Engineer: The target is a peptidyl-tRNA hydrolase from the Rhizobium/Agrobacterium group: MQEELEFNLRSALNGMVLDCRTEITDRDAELKIWIFARKDLALSLGKFGAQAGHAAGTCMVLSDRGNSVNVDAYMAQGQPKITVAVDDEAELVKCVELCRSEMLVSVLVQDAGRTELDGKTVTMGAVGPCLRVDLPKAIKRLQTYKVPTPQ

The starting design is a 63-residue minibinder: MRMFIGYMMDAFDENGEPDPDGTFSAYYLDDNGKIVDIKELTAEEFKKLSEKYPPIPVVETDD

How does it sit?

Analyst: Every structure and binding effect here is computed, not measured. The binder's fourth strand pairs with a target strand, making backbone hydrogen bonds from Pro57, Val59 and Thr61 to target Leu108, Gln110 and Ala112. Binder Phe4, Leu29 and Ile56 lie against the target helix carrying Val93 and Glu97, while binder Tyr27 hydrogen-bonds to target Gln110.

Engineer: The first step is Pro57Ala. This strand proline touches target Leu62, Ser106 and Val107, besides pairing with Leu108. What happens?

Analyst: The substitution is predicted to boost binding, and becomes the current lead. Alanine keeps the Leu108 pairing and adds a backbone hydrogen bond to Ser106. It probably extends the pairing by supplying the amide hydrogen that proline lacks.

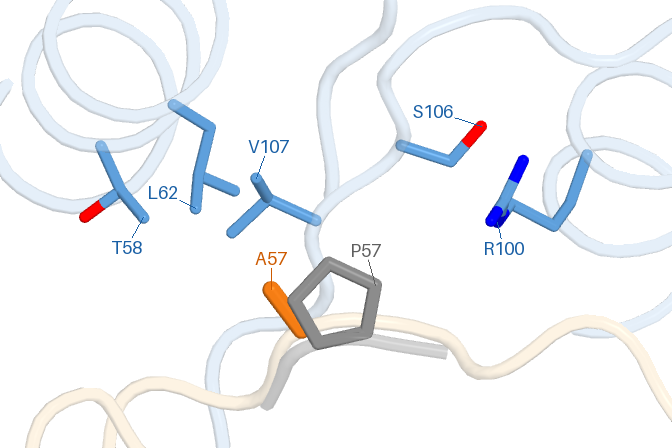
Pro57Ala near target Leu62, Ser106 and Val107, with the old side chain gray, the new one orange and target residues blue. Each close-up shows one of several predicted models, with close polar atoms joined by dashes; the text counts only contacts that most of the models share.

Engineer: What about Asp63Glu? In the starting design, the binder's last residue touches target Ala50 and hydrogen-bonds to His54.

Analyst: Predicted binding is about unchanged, so the lead stays. Glutamate loses those contacts and only grazes target Lys47, suggesting that they contribute little.

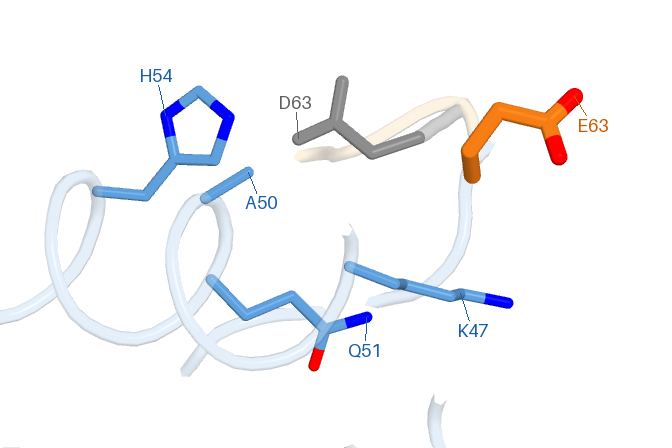
Asp63Glu with target Lys47, Ala50 and His54.

Engineer: Phe4Leu alters the binder's first strand, where the ring rests on target Val93, Glu97 and Leu108.

Analyst: By the model, this design is less likely to bind. Leucine just brushes Val93 and Glu97 and loses Leu108, so it seems too small to cover this largely hydrophobic patch.

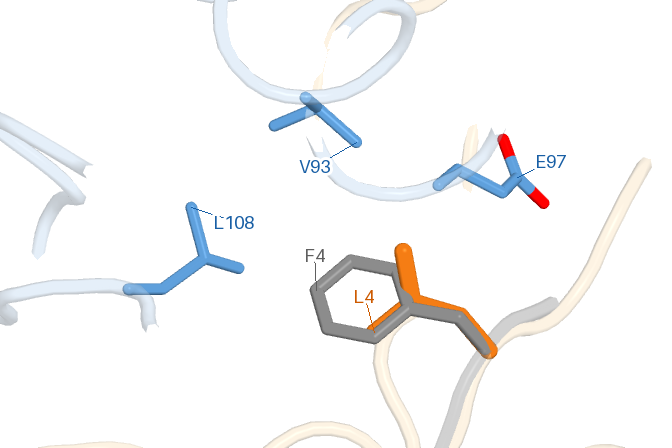
Phe4Leu with target Val93, Glu97 and Leu108.

Engineer: And Ile56Phe? That isoleucine, in the pairing strand, nestles among target Val96, Glu97, Arg100, Val107 and Leu108.

Analyst: It is predicted to diminish binding sharply. No reliable placement of the binder emerges, so there are no new contacts to read. The ring may be too bulky for the space between helix and strand.

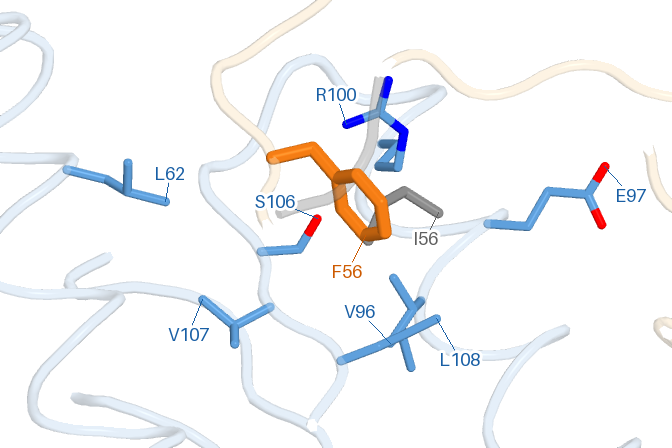
Ile56Phe with target Val96, Glu97, Arg100, Val107 and Leu108.

Engineer: Tyr27Ile replaces the second-strand tyrosine that leans on target Gln110 and hydrogen-bonds to it.

Analyst: The model makes binding far less likely. Isoleucine holds no lasting contact, and binder Ile35 and Val58 lose contacts too. A short hydrocarbon presumably cannot replace the tyrosine's reach or polar tip.

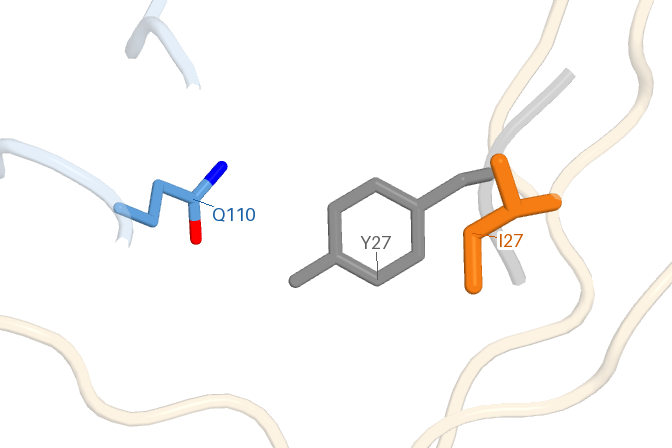
Tyr27Ile with target Gln110.

Engineer: Next is Ala57Arg. The lead's alanine touches target Val107 and pairs with Ser106 and Leu108.

Analyst: Arginine is predicted to diminish binding greatly. The pairing survives, but the side chain reaches target Thr58 and Leu62, which binder Met9 no longer touches. A long, charged group probably crowds this mostly nonpolar spot.

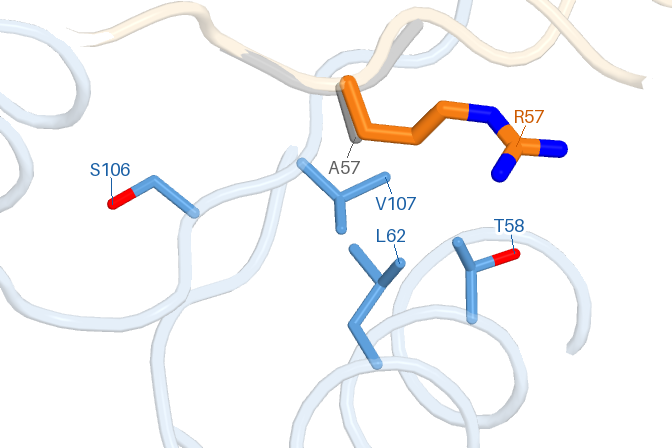
Ala57Arg with target Thr58, Leu62, Ser106 and Val107.

Engineer: How does Ile35Glu fare? This binder loop residue lies against target Glu89, Thr121 and Val122.

Analyst: Binding becomes less likely, by the model. Glutamate leaves those partners and merely skims target Ala90. Lost hydrophobic contact and repulsion from Glu89 are plausible causes.

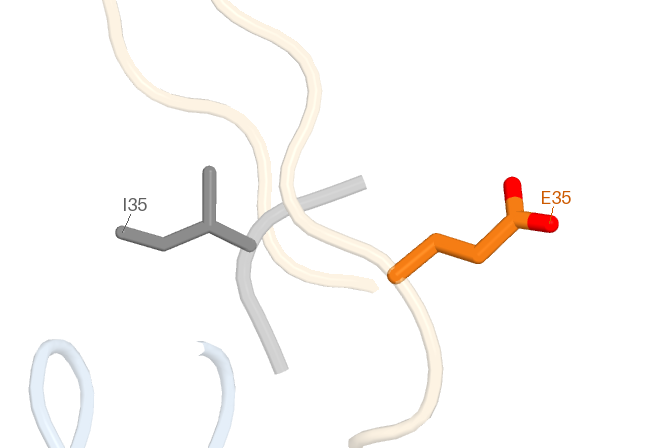
Ile35Glu, with the old binder laid onto the new pose and no target residue close enough to be drawn.

Engineer: Gly33Tyr is in the same loop, where glycine hardly reaches target Ala90.

Analyst: This one is predicted to boost binding, and joins Pro57Ala in the current lead. Tyrosine settles against target Ala90 and Lys94. The ring likely covers helix surface that glycine leaves bare, although some contacts elsewhere fall away, including Ile35's with target Glu89.

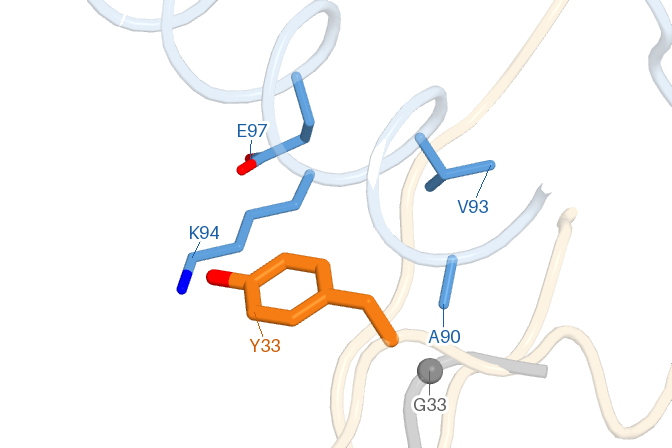
Gly33Tyr with target Ala90, Val93, Lys94 and Glu97.

Engineer: What of Thr61Val? The threonine touches target Gln51 and Val109, and its backbone pairs with Gln110 and Ala112.

Analyst: The design is less likely to bind, by the model. Valine retains the pairing and Val109 but trades Gln51 for His54. The side chains are similar in shape, so threonine's hydroxyl may better suit these polar neighbors.

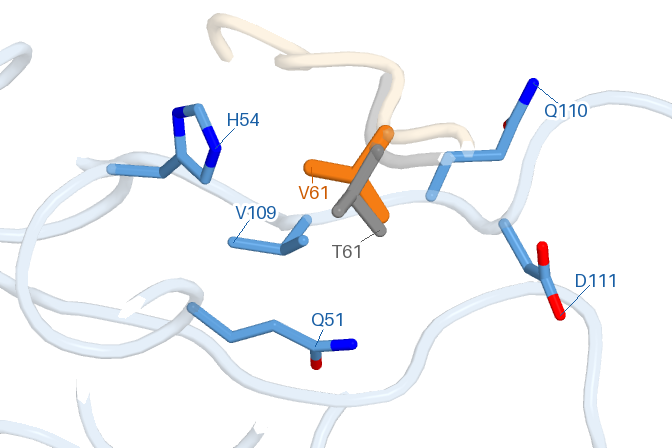
Thr61Val with target Gln51, His54, Val109 and Gln110.

Engineer: Met9Ile changes a binder loop residue lying across target Thr58 and Leu62.

Analyst: That is predicted to diminish binding. Isoleucine only grazes Thr58, and binder Thr61 loses target Val109. Branching next to the backbone might sit awkwardly in this loop.

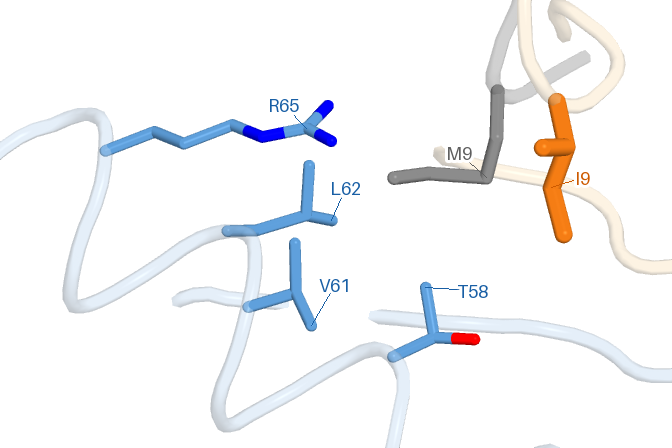
Met9Ile with target Thr58, Val61 and Leu62.

Engineer: Ile56Asp returns to the isoleucine tucked against target Val96, Val107, Leu108 and their neighbors.

Analyst: By the model, binding is much less likely, and the binder again has no dependable placement. Burying a negative charge among hydrophobic residues, beside target Glu97, is probably costly. Together with phenylalanine, this suggests that both shape and hydrophobicity matter.

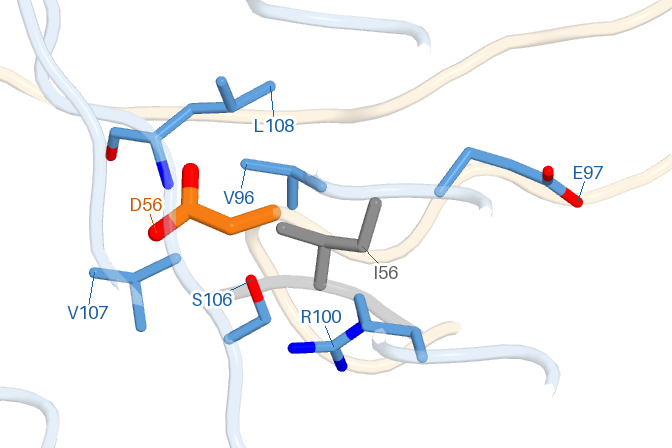
Ile56Asp with target Val96, Glu97, Val107 and Leu108.

Engineer: And Met9Ser, at the methionine touching target Thr58 and Leu62?

Analyst: Predicted binding holds about level, and the lead keeps methionine. Serine makes no persistent contact, so the methionine's packing appears dispensable. Lost contact alone therefore doesn't explain the isoleucine result.

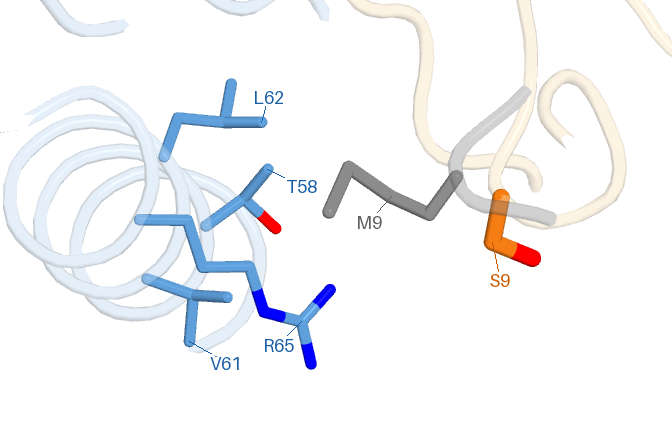
Met9Ser with target Thr58, Val61 and Leu62.

Engineer: Glu60Phe is in the pairing strand, where glutamate touches target Ala112.

Analyst: The model sees no real change in binding, so it isn't adopted. The ring touches target Gln110 as well as Ala112, while binder Val58 loses Gln110, perhaps making an even trade.

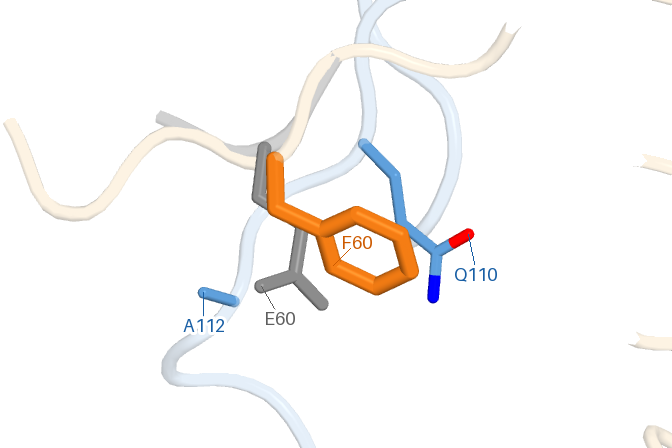
Glu60Phe with target Gln110 and Ala112.

Engineer: What does Tyr27Leu do? In the current lead, that tyrosine still hydrogen-bonds to target Gln110.

Analyst: It is predicted to diminish binding severely. Leucine makes no stable contact, and binder Ile35 and Ile38 come away from target Val93 and Leu117. As with isoleucine, hydrophobicity alone seems insufficient.

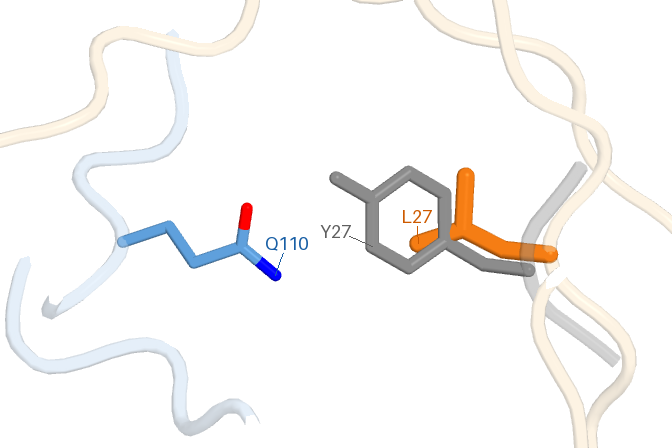
Tyr27Leu with target Gln110.

Engineer: Then Glu60Ile, again at the glutamate beside target Ala112?

Analyst: The design is about as likely to bind as the lead, by the model, and glutamate stays. Isoleucine touches target Gln110 and Ala112, as phenylalanine does. This position appears tolerant, needing no charge and gaining little from extra packing.

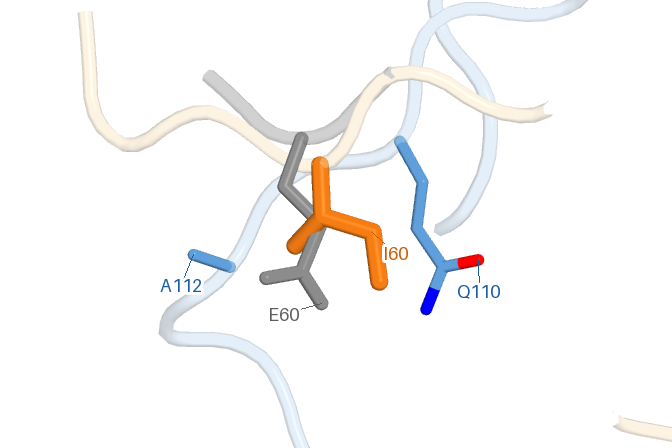
Glu60Ile with target Gln110 and Ala112.

Engineer: Tyr27His puts a different ring in place of the one hydrogen-bonded to target Gln110.

Analyst: Histidine is predicted to diminish binding, though less than isoleucine or leucine. It makes only glancing contact with Gln110, and binder Ile38 loses target Leu117. The ring is polar but probably too short to make the bond.

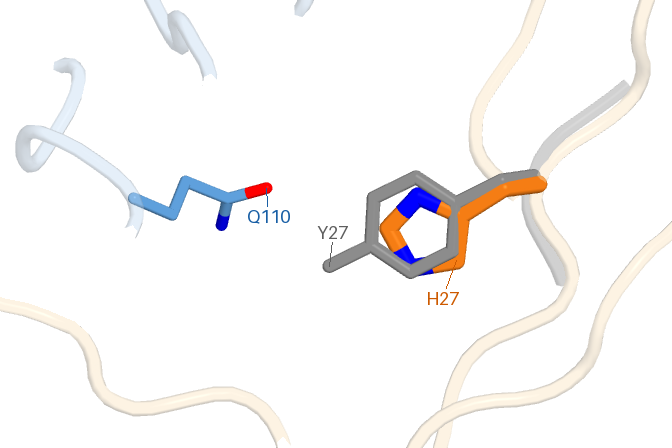
Tyr27His with target Gln110.

Engineer: How about Ile35Tyr? In the current lead, this loop isoleucine rests on target Val93.

Analyst: Binding is far less likely, by the model. Tyrosine skims target Glu89, Val93 and Lys120 through Val122 without settling, while binder Tyr27 loses its hydrogen bond and Leu29 loses Val93. The larger ring may push its neighbors out of place.

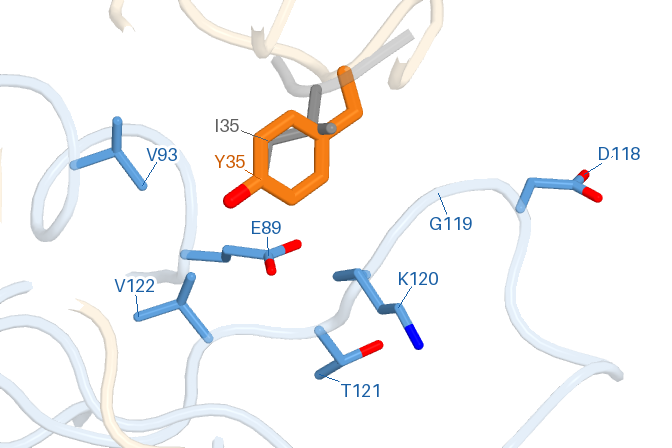
Ile35Tyr with target Glu89, Val93, Lys120, Thr121 and Val122.

Engineer: Arg2Glu reverses a charge in the binder's first strand. The arginine forms a salt bridge with target Glu97 in the starting design, but only brushes it in the lead.

Analyst: Predicted binding hardly moves, and the lead is unchanged. Glutamate has no consistent target contact, so charge here seems to matter little.

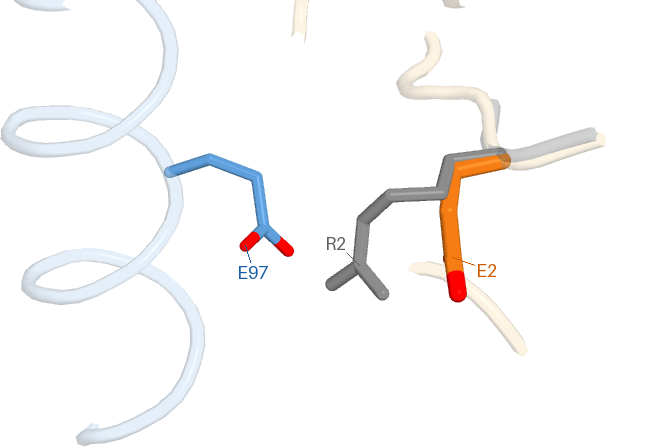
Arg2Glu with target Glu97.

Engineer: And Tyr27Arg, at the tyrosine that hydrogen-bonds to target Gln110?

Analyst: The substitution is predicted to diminish binding. Arginine does hydrogen-bond to Gln110, yet binder Ile38 loses target Leu117. The bond alone is apparently not enough, and tyrosine's rigid ring may also support the surrounding binder residues.

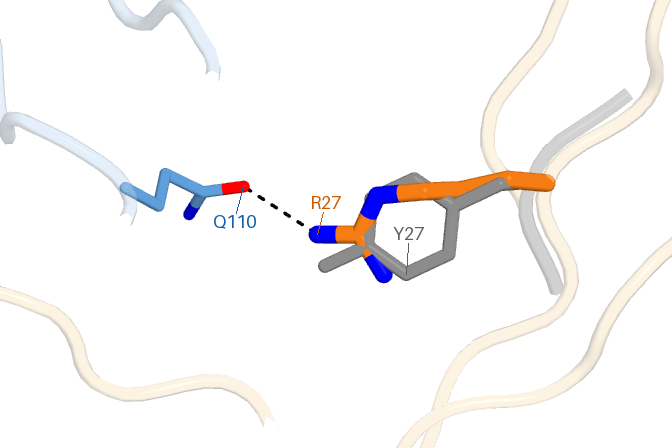
Tyr27Arg with target Gln110.

Engineer: Which design comes out best overall?

Analyst: The one carrying Pro57Ala and Gly33Tyr. By the model, it is far more likely to bind than the starting design, and its interface is predicted with confidence.

Its sequence is: MRMFIGYMMDAFDENGEPDPDGTFSAYYLDDNYKIVDIKELTAEEFKKLSEKYPPIAVVETDD

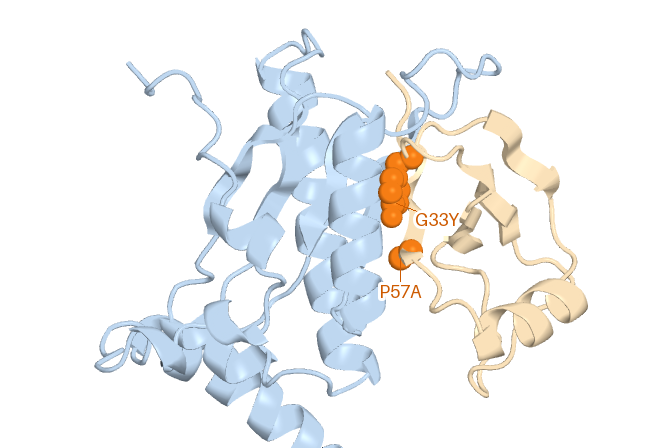
The final complex, with the target pale blue, the binder pale orange and the substituted side chains Tyr33 and Ala57 as orange spheres.

Engineer: So what does this target want from a binder?

Analyst: The predictions favor a strand paired along target Ser106 to Ala112. Binder position 57 suits a small residue with a free backbone amide, and position 61 prefers threonine to valine. Ile56 supplies a compact hydrophobic side chain between the target's helix and strand. Along that helix, the predictions favor Phe4 and Ile35 against target Val93, and Tyr33 over target Ala90 and Lys94. At binder position 27, tyrosine beats every alternative tried, probably by combining a ring with a hydrogen bond to target Gln110.

They disfavor added bulk or negative charge at binder positions 35 and 56, arginine at 57, leucine at 4, isoleucine at 9 and, most strongly at 27, aliphatic side chains. Positions 2, 60 and 63 tolerate the substitutions tried, without predicted gain.